# Side-chain swaps in a minibinder against a Bacillales disulfide oxidoreductase

Target, the disulfide oxidoreductase: MTVDIKVFGTEQLCASCVNLPSAKETAEWLEAALSRKYGSDSIRIVYSDFQQPQTDDDKSWANRIIEEDLWYPLVVISGEIVGEGNPKLKDIYEKLESMGVQPIASTAEAE

Starting minibinder, 67 residues: SDYNFQVLYEERFYWIYIDEYGILELYYKKNGRFVVRERKLSKSEVRRAISLLENGRVGEFMEWLRQ

Backbone model:
Amino acid sequence: MTVDIKVFGTEQLCASCVNLPSAKETAEWLEAALSRKYGSDSIRIVYSDFQQPQTDDDKSWANRIIEEDLWYPLVVISGEIVGEGNPKLKDIYEKLESMGVQPIASTAEAE
Amino acid sequence: SDYNFQVLYEERFYWIYIDEYGILELYYKKNGRFVVRERKLSKSEVRRAISLLENGRVGEFMEWLRQ
């Protein structure tokens, strides 16, 4: 089972984002961290620019981001927001594990 | 409790994760790929790491971590 992790952001320059990584860099970081913990076959990071959404589902999220002034990068798993602005790995870990995603054997030593 | 930090140091972004067991993970991009370095910290080292990072003392944190 591969779980999609959607990361919404935009590549437009933001003066208030000085010294912050881009939303795309955040998505790449999440891919590295989550693949390390759960294996690359268990998760898939999907980046979507909410200023240029590609699917109907992405358009709906883009509209919501704009209308509700949600913080980005916005992390969505299974239709649920699990991170907003500065995503916390623990919140993402908890969501993934609640869906049955398990850490790879080298990180799960106790049995 | 877990801690996440995103810092800019010497023109490179670093992501730092410290779990509830004291495992610190440092992520950064090198040649287009993420490198991760891991270090087990004592409780006092966790408190020091958090204090340095929360107060923007990134250079002191990086120098300390290299020891």

The site centered on a target helix carrying Glu25, Glu28, Trp29, Ala32, Ala33 and Arg36. It also included the target's loop from Val18 to Pro21 and a loop-and-helix stretch from Asn86 to Tyr93. The binder faced this surface with four strands.

All structures, and all verdicts on whether binding improved, worsened or held, were computed rather than measured. Each design was built from and compared with the working design, meaning the best so far, and swaps were carried forward only where stated.

## 1. Lys29His

The binder's Lys29, on strand 3, formed a salt bridge with target Glu28. Swapping it for histidine was predicted to be harmful. His29 hardly reached Glu28, although binder Tyr27 picked up target Ala32. A shorter, mostly uncharged side chain was probably a poorer partner for the carboxylate, though the lost bridge need not have been the whole cause.

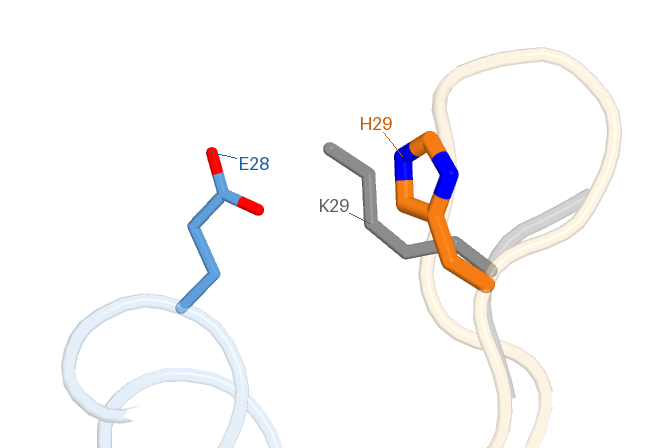
Lys29His beside target Glu28, with the old side chain in gray, the new one in orange and the target in blue. The close-ups each come from a single predicted structure, whose polar contacts are dashed; the text goes by what most predictions agree on, which may be fewer bonds.

## 2. Leu8Phe

On strand 1, binder Leu8 rested against target Asn19. Phenylalanine there was computed to be neutral. The ring met the same residue, so its extra bulk apparently found no use.

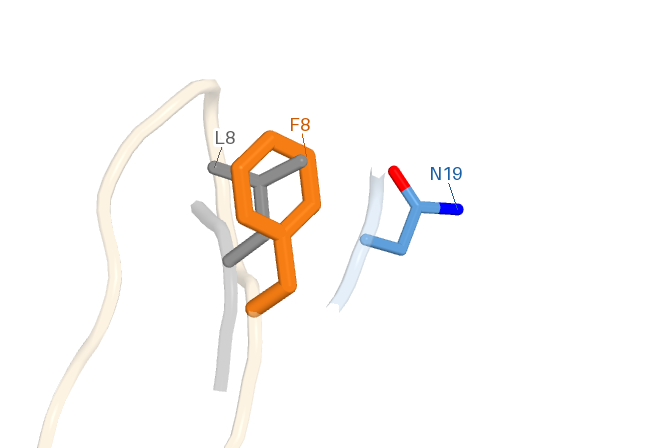
Leu8Phe next to target Asn19.

## 3. Asn4Tyr and Trp15Met

Binder Asn4, on strand 1, touched target Lys88 and hydrogen-bonded to the Leu89 backbone, while Trp15, on strand 2, covered target Pro21, Glu25 and Trp29. The predicted effect of swapping both was strongly negative. No reliable binding arrangement emerged, leaving no contacts to interpret and no way to divide the blame.

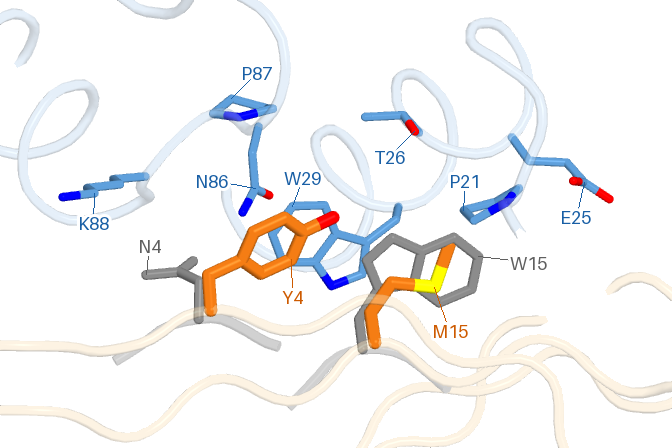
Asn4Tyr and Trp15Met with target residues including Pro21, Trp29 and Lys88.

## 4. Asp2Gln

Asp2, in a binder loop, lay against target Lys90. Glutamine in its place was computed to be unfavorable. The contact persisted, and binder Gln6 gained one with target Asn86, so packing did not explain the loss. Removing a negative charge near the lysine may have mattered.

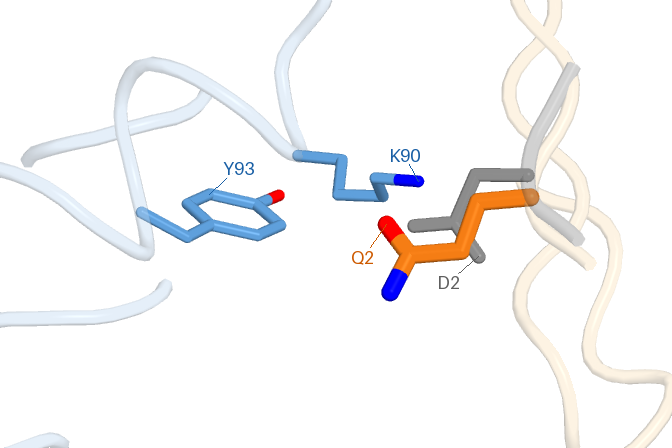
Asp2Gln near target Lys90 and Tyr93.

## 5. Tyr27Ile

From strand 3, binder Tyr27 leaned on target Trp29 and Ala33. Isoleucine was predicted to be very harmful, and the binder could no longer be placed with confidence. Plausibly, a short, branched side chain could not stand in for a broad ring against this helix.

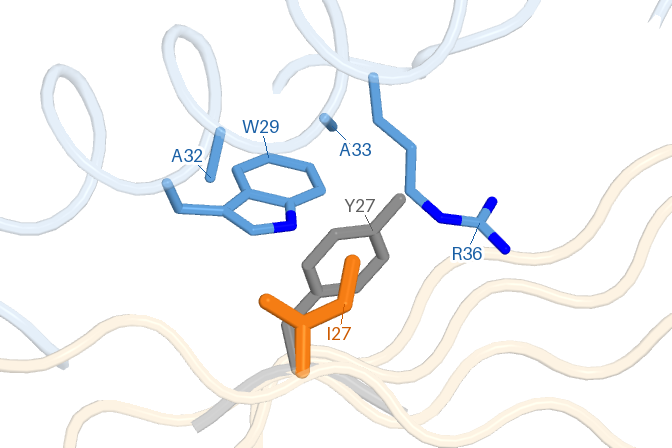
Tyr27Ile laid onto the earlier design's pose, with target Trp29, Ala32, Ala33 and Arg36.

## 6. Gln6Val and Tyr27Trp

This design changed binder Gln6, which touched target Pro21 from strand 1, along with Tyr27, the ring on target Trp29 and Ala33. The pair was predicted to be helpful, and both swaps entered the working design.

Val6 stayed on Pro21, while Trp27 kept the tyrosine's partners and added target Ala32 and Arg36. Alanines leave room on a helix for a large, flat indole, and valine suits a nonpolar proline ring. Either swap could have contributed, as neither was tested alone.

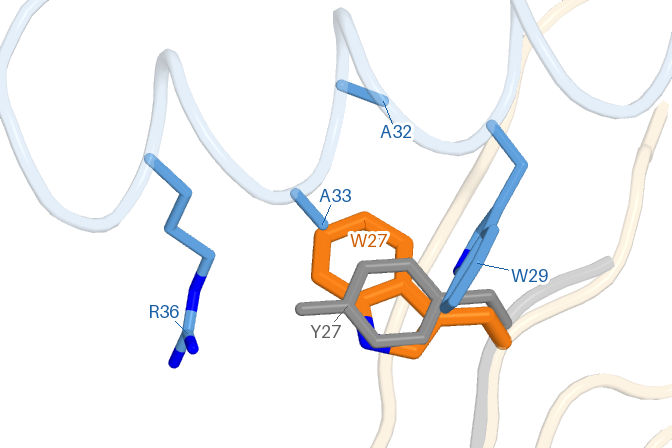
Tyr27Trp against target Trp29, Ala32, Ala33 and Arg36.

## 7. Tyr17Trp

Binder Tyr17, on strand 2, sat against target Leu89 and Tyr93. With tryptophan, the predicted effect was negative. Both contacts remained, but binder Asn4 traded its hydrogen bond to the target's Leu89 backbone for one to Pro87, and binder Asp2 gained one to the target's Lys90 backbone. The larger ring may have nudged this edge into a poorer fit.

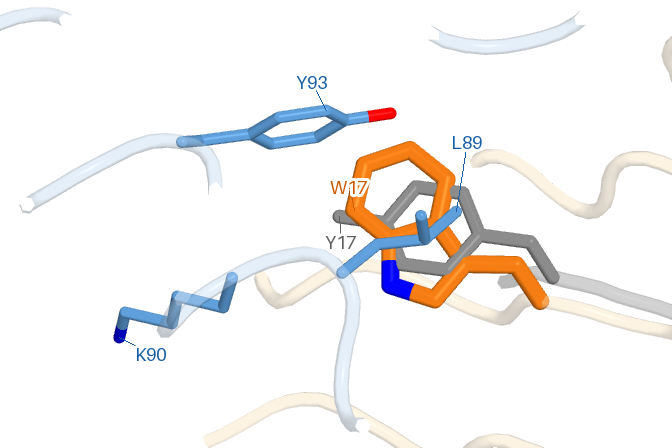
Tyr17Trp beside target Leu89, Lys90 and Tyr93.

## 8. Val6Ile and Trp15Val

In the working design, binder Val6 touched target Pro21, and Trp15 touched both Pro21 and Trp29. Enlarging the first while shrinking the second was predicted to be harmless, with no clear gain.

Val15 kept only Trp29, whereas Ile6 reached target Pro21, Trp29 and Pro87. Binder Leu8 added target Leu20 and Pro21, binder Phe13 lost target Asn19 and Leu20, and binder Asn4 gained a hydrogen bond to the Pro87 backbone. Neighbors seemed to compensate for the missing indole.

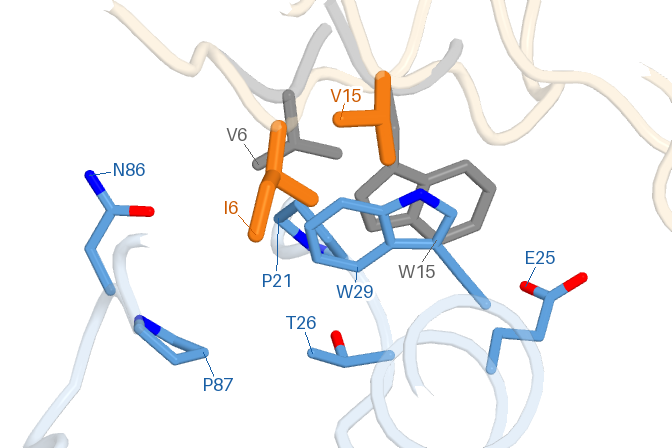
Val6Ile and Trp15Val with target residues including Pro21, Trp29 and Pro87.

## 9. Glu38Asp

On strand 4, binder Glu38 lay along target Arg36 and formed a salt bridge with it. Shortening it to aspartate had essentially no predicted effect. The packing went but the bridge survived, suggesting that charge counted for more than length.

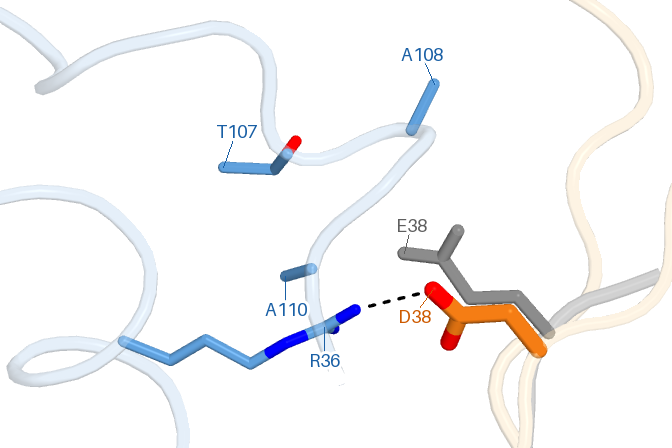
Glu38Asp with target Arg36, Thr107, Ala108 and Ala110.

## 10. Asn4Gln

Binder Asn4 contacted target Lys88 and hydrogen-bonded to the backbone of Leu89. Glutamine, one methylene longer, was computed to be favorable and joined the working design. Gln4 retained both interactions, reached target Trp29 and added a hydrogen bond to the target's Pro87 backbone. The extra length probably let the amide engage the backbone more fully.

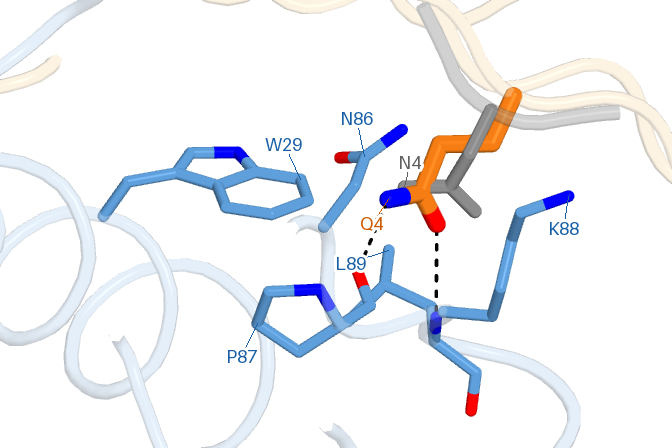
Asn4Gln among target Trp29, Pro87, Lys88 and Leu89.

## 11. Val36Tyr

Val36, on the binder's strand 4, touched target Arg36. The predicted effect of tyrosine was neutral. Tyr36 also lay against the arginine, but binder Glu25 lost its salt bridge to it, perhaps cancelling any benefit from the ring.

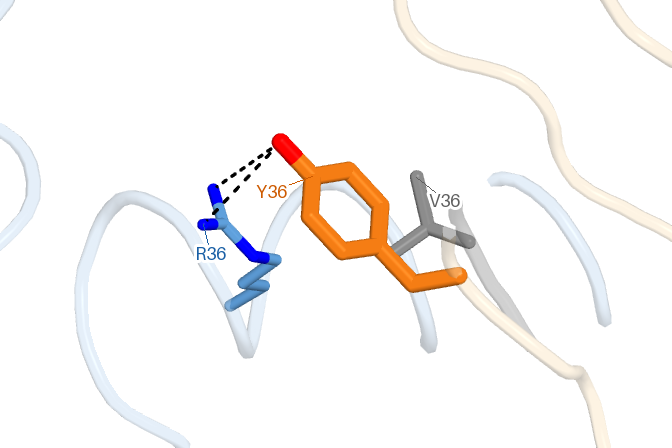
Val36Tyr next to target Arg36.

## 12. Phe34Trp

Binder Phe34, also on strand 4, covered target Glu28, Trp29 and Ala32. Tryptophan was predicted to be neither helpful nor harmful. It met the same residues, so phenylalanine was apparently large enough.

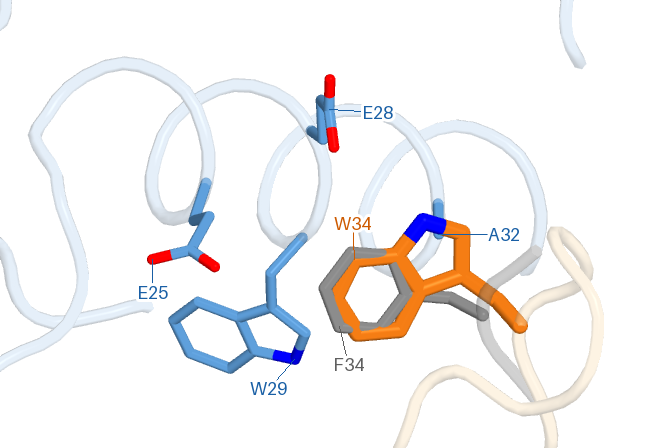
Phe34Trp over target Glu25, Glu28, Trp29 and Ala32.

## 13. Phe34Ser and Glu38Gln

Here the binder gave up the Phe34 ring over target Glu28, Trp29 and Ala32, and the Glu38 charge paired with target Arg36. The combination was computed to be unfavorable. Ser34 made no lasting contact, and Gln38 only grazed Arg36. Binder Trp27 also gained target Glu28 while losing Ala33 and Arg36. Lost packing, lost charge or both could have been responsible.

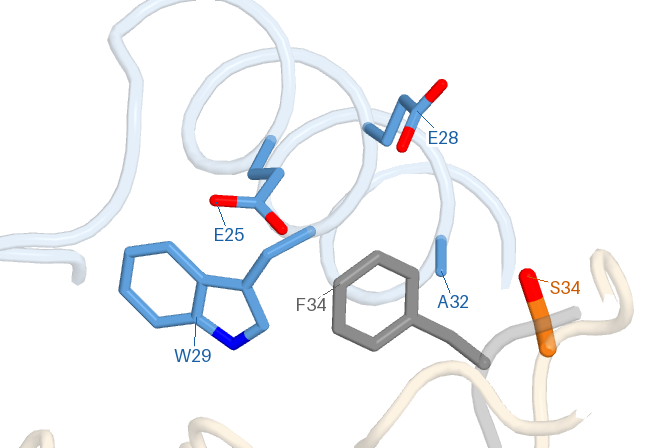
Phe34Ser facing target Glu25, Glu28, Trp29 and Ala32.

## 14. Trp15Leu and Tyr17Val

Two aromatics on the binder's strand 2 became aliphatic: Trp15, on target Pro21 and Trp29, and Tyr17, on target Leu89 and Tyr93. The predicted effect was negative. Leu15 held only Trp29, and Val17 merely brushed Trp29 and Leu89. Binder Gln4 also lost Trp29, and binder Phe34 lost target Ala32. Together, the smaller side chains probably left the interface underfilled.

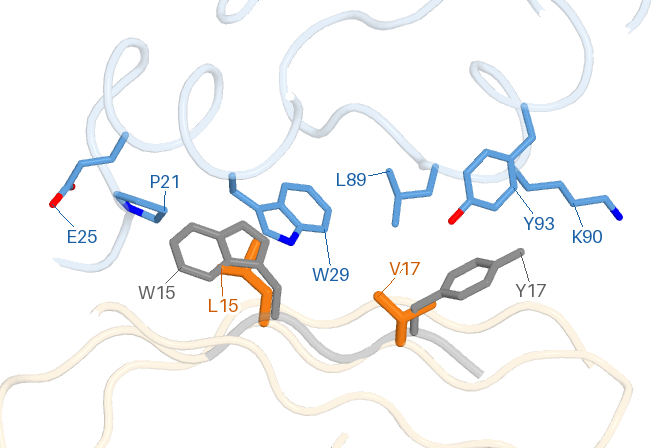
Trp15Leu and Tyr17Val with target residues including Pro21, Trp29, Leu89 and Tyr93.

## 15. Leu8Val

Binder Leu8, still against target Asn19, was trimmed to valine. This was computed to make little difference. Val8 kept the contact, and, taken with the phenylalanine result, this suggested a position tolerant of different nonpolar sizes.

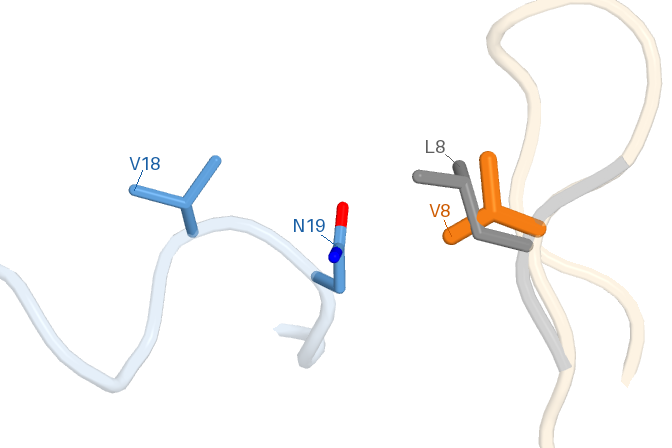
Leu8Val near target Val18 and Asn19.

## 16. Lys29Asn and Glu38Asp

Binder Lys29 and Glu38 formed salt bridges with target Glu28 and Arg36, respectively. Swapping both was predicted to be harmless, though no improvement. Asp38 kept its bridge, Asn29 scarcely met Glu28, and binder Gln4 lost target Trp29. The Glu28 bridge therefore looked dispensable here, and the contacts did not explain why histidine had fared worse in the earlier background.

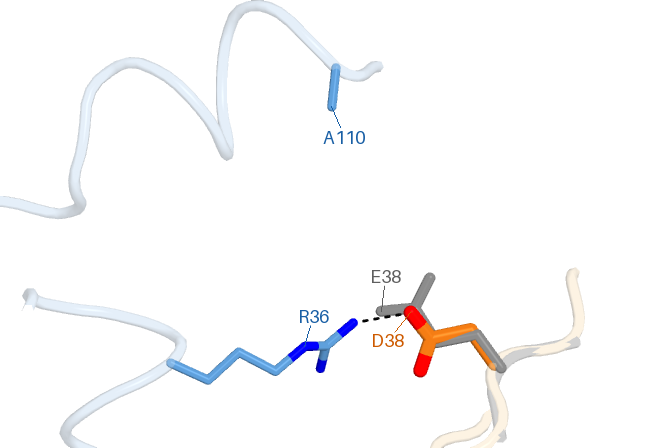
Glu38Asp beside target Arg36 and Ala110.

## 17. Glu25Ser and Phe34Pro

The binder's Glu25, on strand 3, paired with target Arg36, and its Phe34 lay over target Glu28, Trp29 and Ala32. Serine and proline in these places were computed to be highly unfavorable. Ser25 had no consistent target partner, and Pro34 only skimmed Ala32. Beyond the lost bridge and ring, proline may have distorted the strand, since it lacks a backbone NH, but the two swaps were not separated.

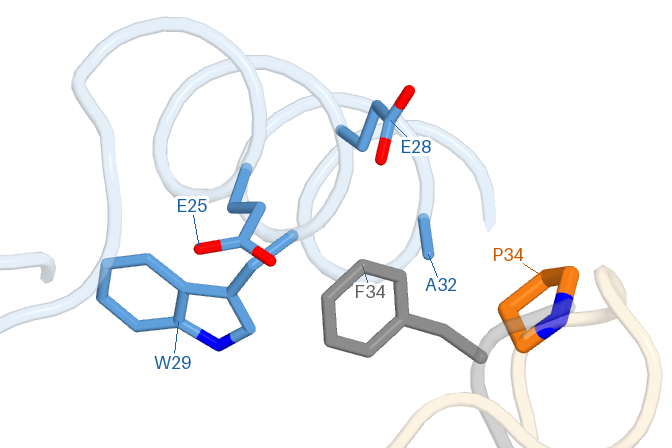
Phe34Pro with target Glu25, Glu28, Trp29 and Ala32.

## 18. Gln4Asn and Leu8Glu

Binder Gln4 touched target Trp29 and Lys88 and bonded to the Pro87 and Leu89 backbone, while binder Leu8 touched target Asn19. This pair of swaps was predicted to be harmful. Asn4 lost Trp29 and the Pro87 bond, and Glu8 made only marginal contact with Asn19. Undoing the swap from design 10 likely accounted for at least some of the drop, leaving the glutamate's share uncertain.

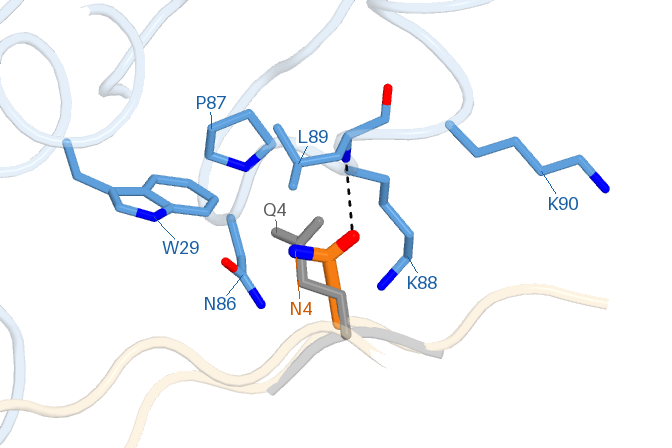
Gln4Asn among target Trp29, Pro87, Lys88 and Leu89.

## The best design and what the predictions favored

Design 10 was the best overall. It carried Asn4Gln, Gln6Val and Tyr27Trp, had a confidently modelled interface, and was predicted to be far more favorable than the start.

Its sequence: SDYQFVVLYEERFYWIYIDEYGILELWYKKNGRFVVRERKLSKSEVRRAISLLENGRVGEFMEWLRQ

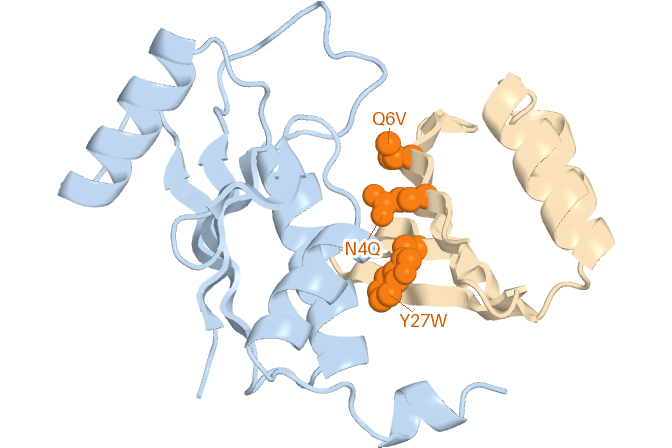
The whole final complex, with the target in pale blue, the binder in pale orange and the side chains that differ from the start as orange spheres.

The predictions favored broad aromatic cover of the target helix around Trp29 and Ala32, with tryptophan at binder position 27 and phenylalanine or tryptophan at 34. Along the target's Pro87 to Tyr93 stretch, they preferred binder Gln4 for backbone hydrogen bonds, Tyr17 over a larger ring, and Asp2 beside target Lys90.

Near target Pro21, the favored binder surface was nonpolar, built from Val6, Phe13 and Trp15, although Ile6 with Val15 did about as well. Target Arg36 was met by the binder's acidic Glu25 and either glutamate or aspartate at 38. Binder position 8 accepted leucine, valine or phenylalanine, and 36 accepted valine or tyrosine.

As single binder swaps, the predictions argued against Ile27 most strongly, and also against Trp17, Gln2 and His29. Among combinations, they disfavored Tyr4 with Met15, Asn4 with Glu8, shrinking positions 15 and 17 together, and removing the ring at 34 along with an acid facing target Arg36.